Interviewer: The target is a YhcH/YjgK/YiaL family protein from Pleomorphomonas, with this sequence: MFSGHLDNLDRDAAALPADILQCLRFLRQIDRGAVAGRIEIDGENAYGLVQEYLSAPREACKAEVHRLFADIQFMVSGEETIGYAPLPAGALPDEAHFEERDVGYFRSVDGESFIHLRPDAYAVFYPSDIHRPRCQAGNAPEAVRKIVIKVRV

The starting minibinder is: MDIPVELAYDYSDEKLIEVAKKYAKTFSKFTDDDIFIVHFYKDGKLIMDVFLRKNRKTGEMELQEVIKH

Predicted structure:
């Protein structure tokens, strides 16, 4: 897991894998007028999801893992928190859909920490990282525009 | 370069053309291509192609053609 801000990207570049860094440089160039949907970025290696939704209470948000892709979660407007914990060796999700959707879900997560994702901030989640996205940052649901880049590992 | 985009909502033609220019400009910074085609899909169906050419002197995206389907 890596958490940062696009203003620090050149300073942080040495700590990031080359393919992740390239996608973050792409994000730095993208206009905020993006439409919601899916955009193909680099053939089978990377695609983007431009998402619009209301954040929700943490108990209504699912913790998840992916096997084929790393997530770059980048905040365009609004705020959310994202739960994080390391995936223990040999741990299996409670609900698995890896063949269909590249996702597994966990009902409970021990030692979960929360990352506050504000505009121009990002977080990188690898297959070894459990993450709980879409959690409200405050006391009420908030409108969010977020870009998720899926980068094949 | 072809830039496929699957839309989540219905958008005006004007908005889609605006977005296509912005996407092509972003992608143009990462390739040597001069011609960009943004393919907009809704519910898996192609609804619009926007053809753009990079002006190498200015770096701007010049609209060449819009095809609605």

Designer: Every structure and binding outcome here is a computer prediction, not a measurement.

Interviewer: If I change the binder's tyrosine 11 to tryptophan, does predicted binding go down?

Designer: Yes, it drops sharply. Tyr11, in a binder loop, rests against the target's Val35 and hydrogen-bonds to the backbone of its Ala36. With tryptophan, no reliable complex emerges. The larger ring may be unable to keep both contacts.

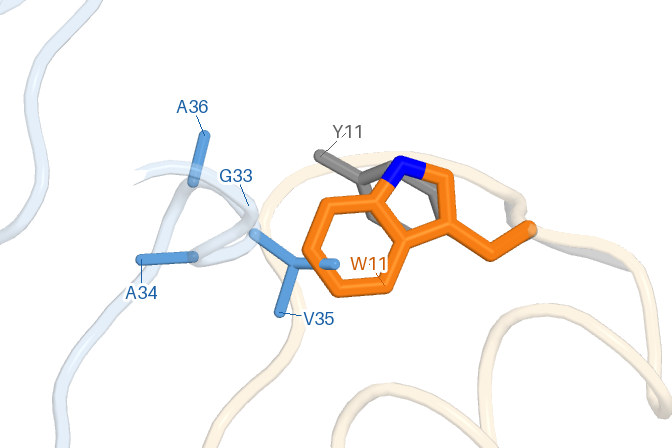
Tyrosine 11 to tryptophan, overlaid on the earlier pose near Val35 and Ala36, with the old side chain gray, the new one orange and target residues blue. Each close-up shows one of several predicted models, with close polar atoms joined by dashes; the text counts only contacts that most of the models share.

Interviewer: Should phenylalanine 27 to leucine with phenylalanine 30 to asparagine be avoided?

Designer: Yes, predicted binding falls steeply. Both sit in the binder's first helix, Phe27 covering the target's Phe26, Ile39 and Ile41, and Phe30 its Arg25, Phe26 and Gln29. The variant has no dependable pose, plausibly because so much nonpolar contact goes, though neither change is isolated.

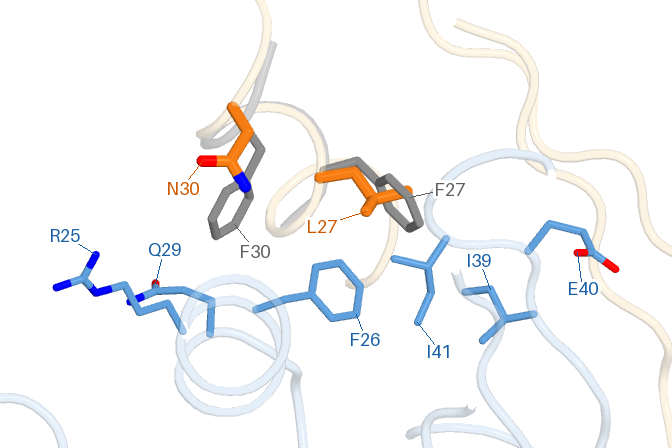
Phenylalanine 27 to leucine and phenylalanine 30 to asparagine, overlaid on the earlier pose near target Phe26, Gln29 and Ile39.

Interviewer: How does alanine 8 to lysine fare against the running best?

Designer: Far worse in the prediction. Ala8, in the binder's loop, touches the target's Ala36, and their backbones hydrogen-bond. Lysine leaves the placement uncertain, and those contacts alone don't explain why.

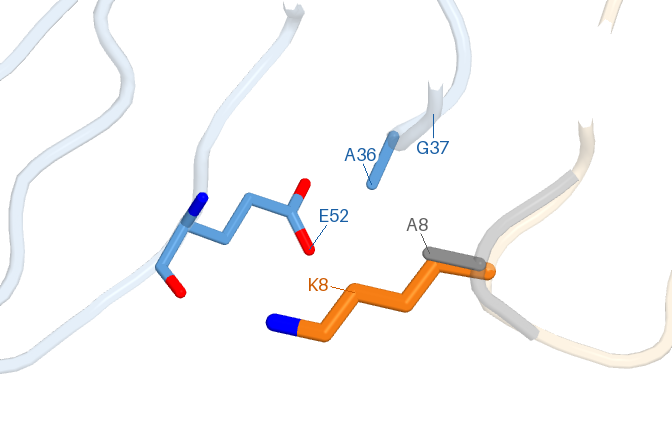
Alanine 8 to lysine, overlaid on the earlier pose near target Ala36, Gly37 and Glu52.

Interviewer: Would you classify leucine 7 to phenylalanine with tyrosine 23 to glutamate as affinity-enhancing, affinity-reducing or neutral?

Designer: Strongly affinity-reducing, as modelled. Leu7, on the binder's first strand, meets the target's Val35, while helical Tyr23 lies against its Ile30, Ala34 and Ile39. No convincing complex remains. Burying a charge among those nonpolar groups is probably costly, but the bulkier residue 7 could also contribute.

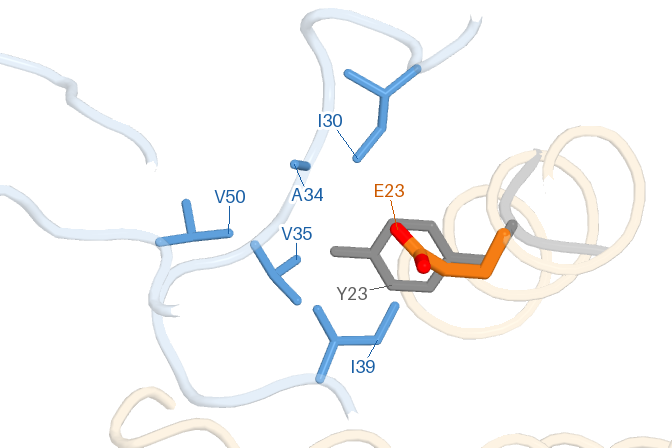
Tyrosine 23 to glutamate, overlaid on the earlier pose near target Ile30, Ala34 and Ile39.

Interviewer: Does tyrosine 11 to asparagine weaken or strengthen the association?

Designer: It is predicted to weaken it greatly, leaving no settled pose. Asparagine can hydrogen-bond, but is probably too short to replace tyrosine against the target's Val35 and Ala36. With tryptophan also failing, this spot seems to need tyrosine's particular shape and reach.

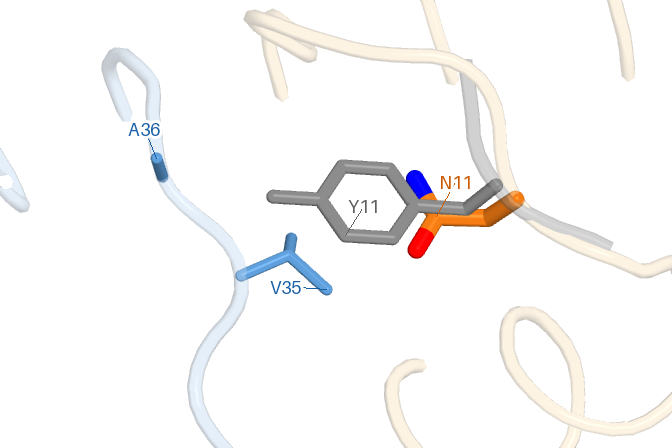
Tyrosine 11 to asparagine, overlaid on the earlier pose near target Val35 and Ala36.

Interviewer: If I introduce proline 4 to lysine and lysine 29 to asparagine, does predicted binding drop?

Designer: No, it goes up, and this becomes the running best. On the binder's first strand, Lys4 keeps proline's packing and backbone hydrogen bond with the target's Glu40. In the helix, Asn29 still touches and hydrogen-bonds to the target's Gln29. A positive charge near Glu40 might help, but the contacts are unchanged and neither change can take sole credit.

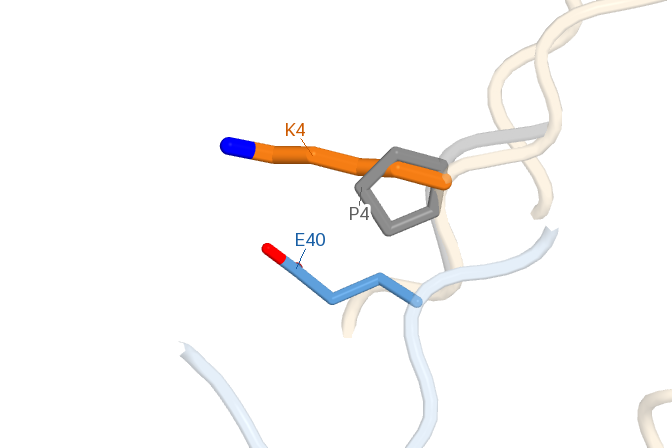
Proline 4 to lysine, beside target Glu40.

Interviewer: Should lysine 15 to arginine be avoided?

Designer: Not necessarily; it's predicted to be neutral, so Lys15 stays. From the binder's helix, either residue hydrogen-bonds to the backbone of the target's Gly33 and leans on its Val35. Both offer a long stem with a donor at the tip.

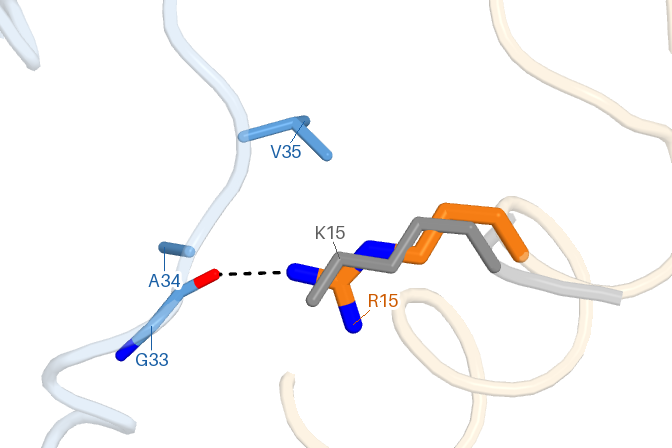
Lysine 15 to arginine, beside target Gly33, Ala34 and Val35.

Interviewer: How does tyrosine 9 to lysine with tyrosine 23 to leucine fare?

Designer: It fares better in the model and becomes the running best. Binder loop residue 9 trades packing on the target's Ala36 for a salt bridge with its Glu52. Leu23 keeps the target's Ile39 but gives up Ile30 and Ala34, and the binder's Ile3 loses touch with Ile39. The new charge pair may outweigh the lost packing, although the changes come together.

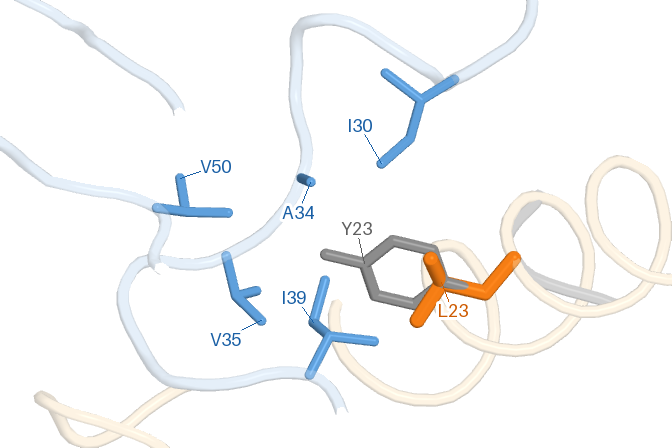
Tyrosine 23 to leucine, beside target Ile30, Ala34 and Ile39.

Interviewer: How would you classify valine 5 to threonine with lysine 9 to glutamine?

Designer: Heavily affinity-reducing in the prediction, with no trustworthy pose. Threonine puts a hydroxyl where the binder's strand meets the target's nonpolar Ile39, and uncharged glutamine cannot form the salt bridge to its Glu52. Either could be responsible.

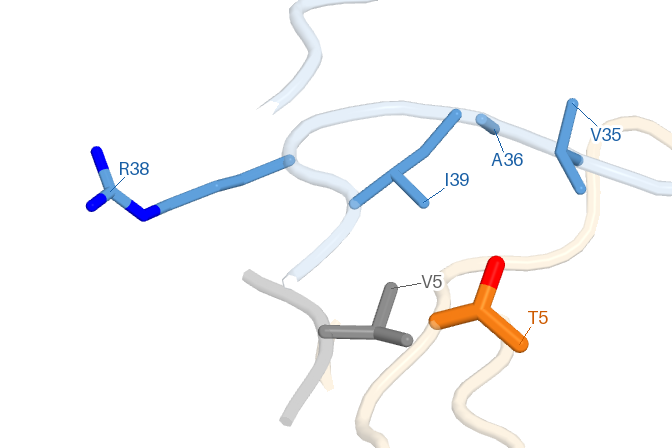
Valine 5 to threonine, beside target Arg38 and Ile39.

Interviewer: Does lysine 15 to asparagine with lysine 22 to tyrosine weaken or strengthen the association?

Designer: It weakens the modelled association severely, and the placement becomes unclear. Asparagine probably lacks the reach of the binder's Lys15 toward the target's Gly33 and Val35. Tyrosine removes the charge with which Lys22, in the same helix, pairs with the target's Asp31. Their shares can't be separated.

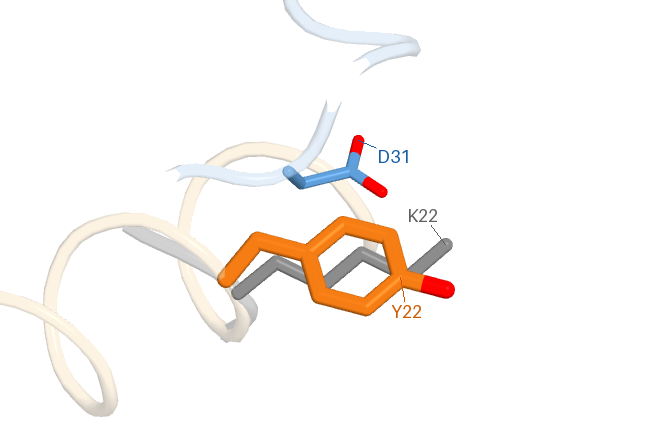
Lysine 22 to tyrosine, overlaid on the earlier pose near target Asp31.

Interviewer: If I introduce lysine 22 to methionine and leucine 23 to proline, does predicted binding go down?

Designer: Yes, a long way, and no credible complex forms. Methionine cannot make the salt bridge to the target's Asp31. Proline replaces the leucine touching the target's Ile39 and, lacking a backbone NH, may also distort the binder's helix.

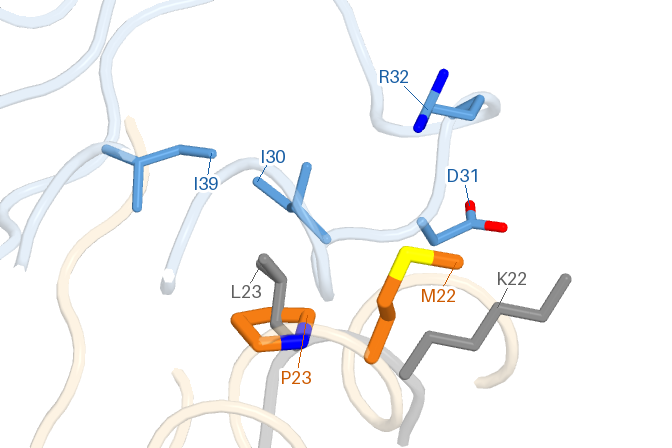
Lysine 22 to methionine and leucine 23 to proline, overlaid on the earlier pose near target Asp31 and Ile39.

Interviewer: Should alanine 8 to glutamate be avoided?

Designer: In this design, yes: predicted binding drops sharply. Alanine's packing and backbone bond with the target's Ala36 give way to an uncertain pose. Both charges have now fared badly here, so a simple charge mismatch seems unlikely.

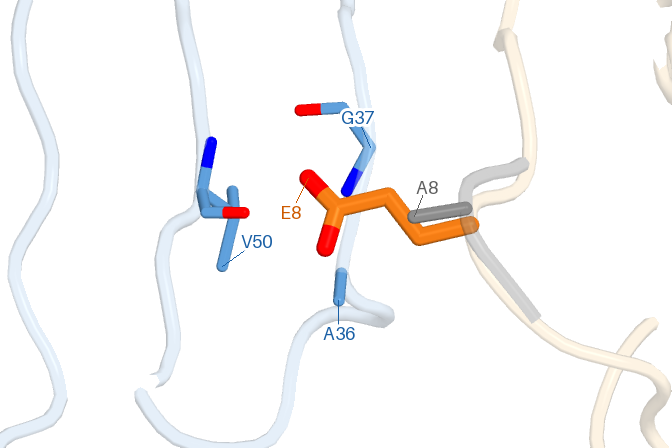
Alanine 8 to glutamate, overlaid on the earlier pose near target Ala36, Gly37 and Val50.

Interviewer: How does lysine 4 to arginine compare with the running best?

Designer: About equally in the model, so Lys4 stays. Arginine keeps the backbone bond and packing with the target's Glu40 and adds a salt bridge to it. An extra charge pair need not bring a gain, perhaps because water competes for both partners.

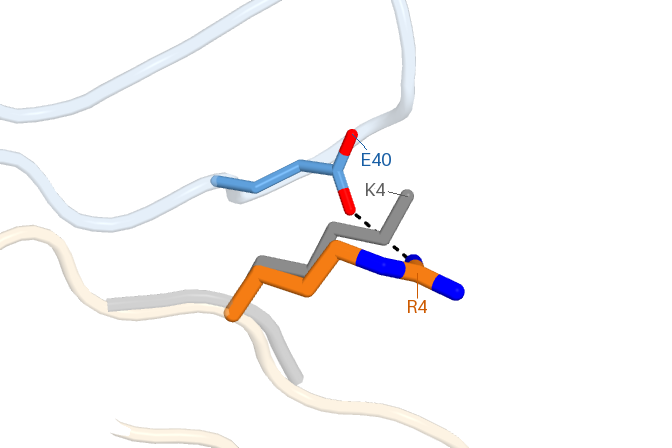
Lysine 4 to arginine, beside target Glu40.

Interviewer: How would you classify valine 19 to proline with phenylalanine 30 to lysine?

Designer: Predicted to be strongly affinity-reducing, without a reliable pose. The binder's Val19 touches the target's Val35, and proline there may strain the helix. Lysine removes the aromatic ring lying against the target's Phe26 and Gln29. Both could plausibly hurt.

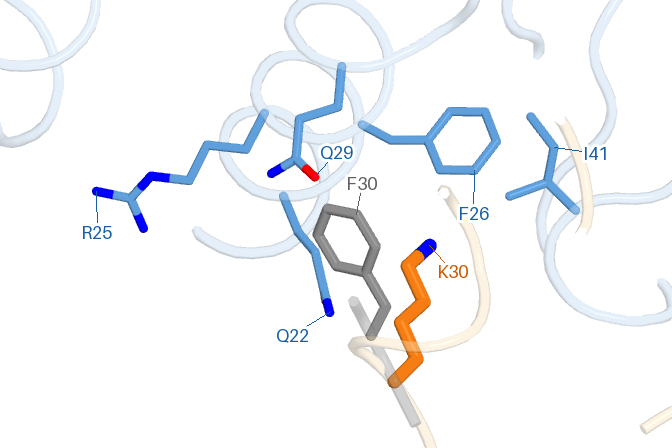
Phenylalanine 30 to lysine, overlaid on the earlier pose near target Arg25, Phe26 and Gln29.

Interviewer: Does valine 19 to proline with leucine 23 to tyrosine weaken or strengthen the association?

Designer: It weakens it greatly in the prediction, though a pose survives. Pro19 still touches the target's Val35. Tyr23 keeps Ile39, adds Ala34 and Val35, and hydrogen-bonds to Val35's backbone. The binder's Asn29 gains packing on the target's Gln29, while its Lys15 loses Val35. These contacts don't explain the drop. I suspect the helical proline, since earlier designs accommodate Tyr23.

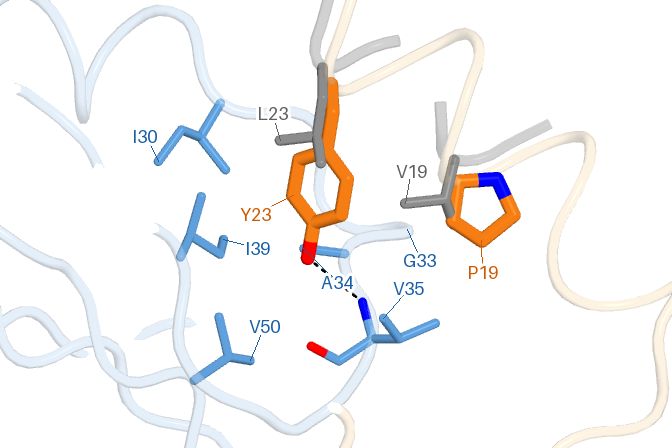
Leucine 23 to tyrosine and valine 19 to proline, beside target Ala34, Val35 and Ile39.

Interviewer: If I introduce valine 19 to alanine, does predicted binding go down?

Designer: No, it rises, giving a new running best. Ala19 touches the target's Val35 just as valine does. Alanine favors helices more than branched valine, and its small size may let the binder settle more comfortably against the target's loop.

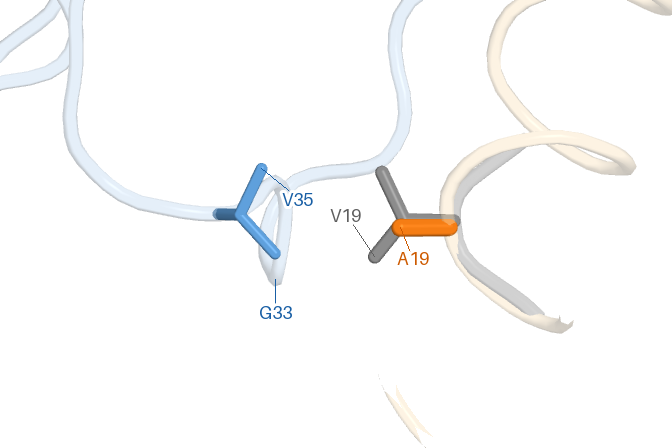
Valine 19 to alanine, beside target Gly33 and Val35.

Interviewer: Should lysine 4 to isoleucine be avoided?

Designer: Yes, modelled binding falls steeply, and the pairing with the target's Glu40 is no longer dependably placed. A branched, nonpolar side chain may suit this acidic neighbor poorly. Charge can't be the whole story, since the starting design manages with proline.

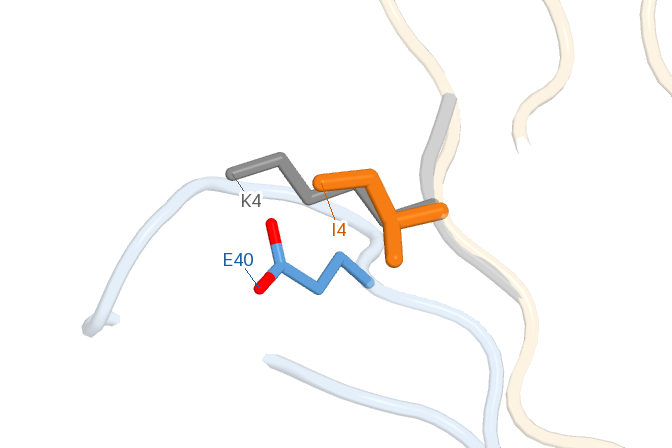
Lysine 4 to isoleucine, overlaid on the earlier pose near target Glu40.

Interviewer: How does alanine 8 to glutamate with glutamate 65 to lysine fare?

Designer: About equally in the prediction, so neither is kept. Glu8 preserves the backbone bond and packing with the target's Ala36. Residue 65, on the binder's fourth strand, has no lasting target contact either way. Glutamate's earlier failure thus seems to depend on context: Lys65 might offset its charge, or Ala19, now present, might make the interface more forgiving.

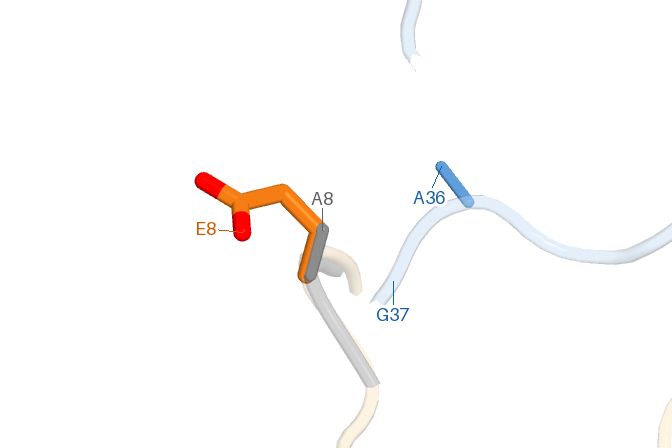
Alanine 8 to glutamate, beside target Ala36 and Gly37.

Interviewer: How would you classify alanine 8 to serine with alanine 19 to methionine?

Designer: Markedly affinity-reducing, as computed. Ser8 loses the backbone bond and packing with the target's Ala36 and only grazes Gly37, while Met19 meets Ala34 instead of Val35. The binder's Leu7 and Tyr11 stop packing on Val35, and Lys9 loses its salt bridge to Glu52. Its Tyr11, Lys22 and Leu23 pick up the target's Ala36, Ala34 and Ile30, respectively. Bulky methionine may push the interface out of register, though serine could share the blame.

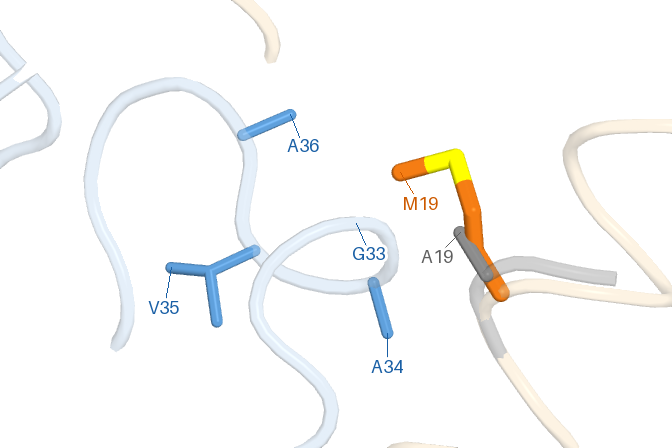
Alanine 19 to methionine, beside target Ala34, Val35 and Ala36.

Interviewer: Which design comes out best overall?

Designer: The one carrying proline 4 to lysine, tyrosine 9 to lysine, valine 19 to alanine, tyrosine 23 to leucine and lysine 29 to asparagine. It is predicted to bind far better than the start, with a confidently modelled interface. Its sequence is: MDIKVELAKDYSDEKLIEAAKKLAKTFSNFTDDDIFIVHFYKDGKLIMDVFLRKNRKTGEMELQEVIKH

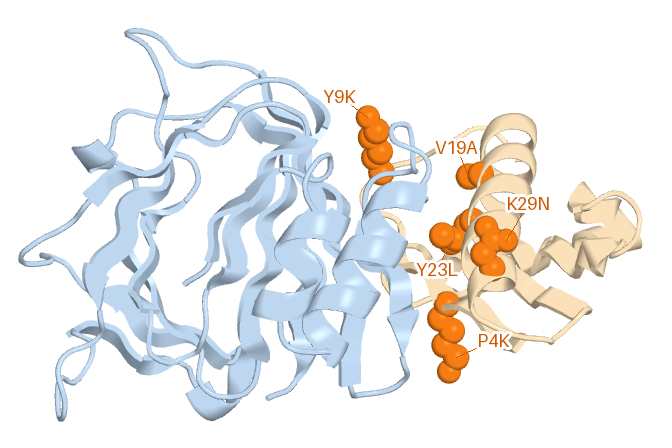
The whole final complex, with the target pale blue, the binder pale orange and side chains that differ from the start as orange spheres.

Interviewer: What does this target want from a binder?

Designer: The predictions favor backbone pairing from binder residues 4, 6 and 8 to the target's Glu40, Arg38 and Ala36, with lysine or arginine at 4 and alanine safest at 8. Around the target's Val35, they favor Leu7, Tyr11, a long basic residue at 15 and a small one at 19.

Nonpolar Val5, Leu23 and Phe27 cover the target's Ile39, while Thr26, Phe27 and Phe30 meet its Phe26. At the edges, the binder's Lys9 and Lys22 pair with the target's Glu52 and Asp31, and its Thr26 and Asn29 hydrogen-bond to Gln29. Support for many of these comes only from contacts or paired changes.

The predictions disfavor tryptophan or asparagine at 11 and isoleucine at 4. With less certainty, they argue against proline in the helix, bulk at 19, polar groups on the nonpolar patch, and removing the positive charge at 9 or 22.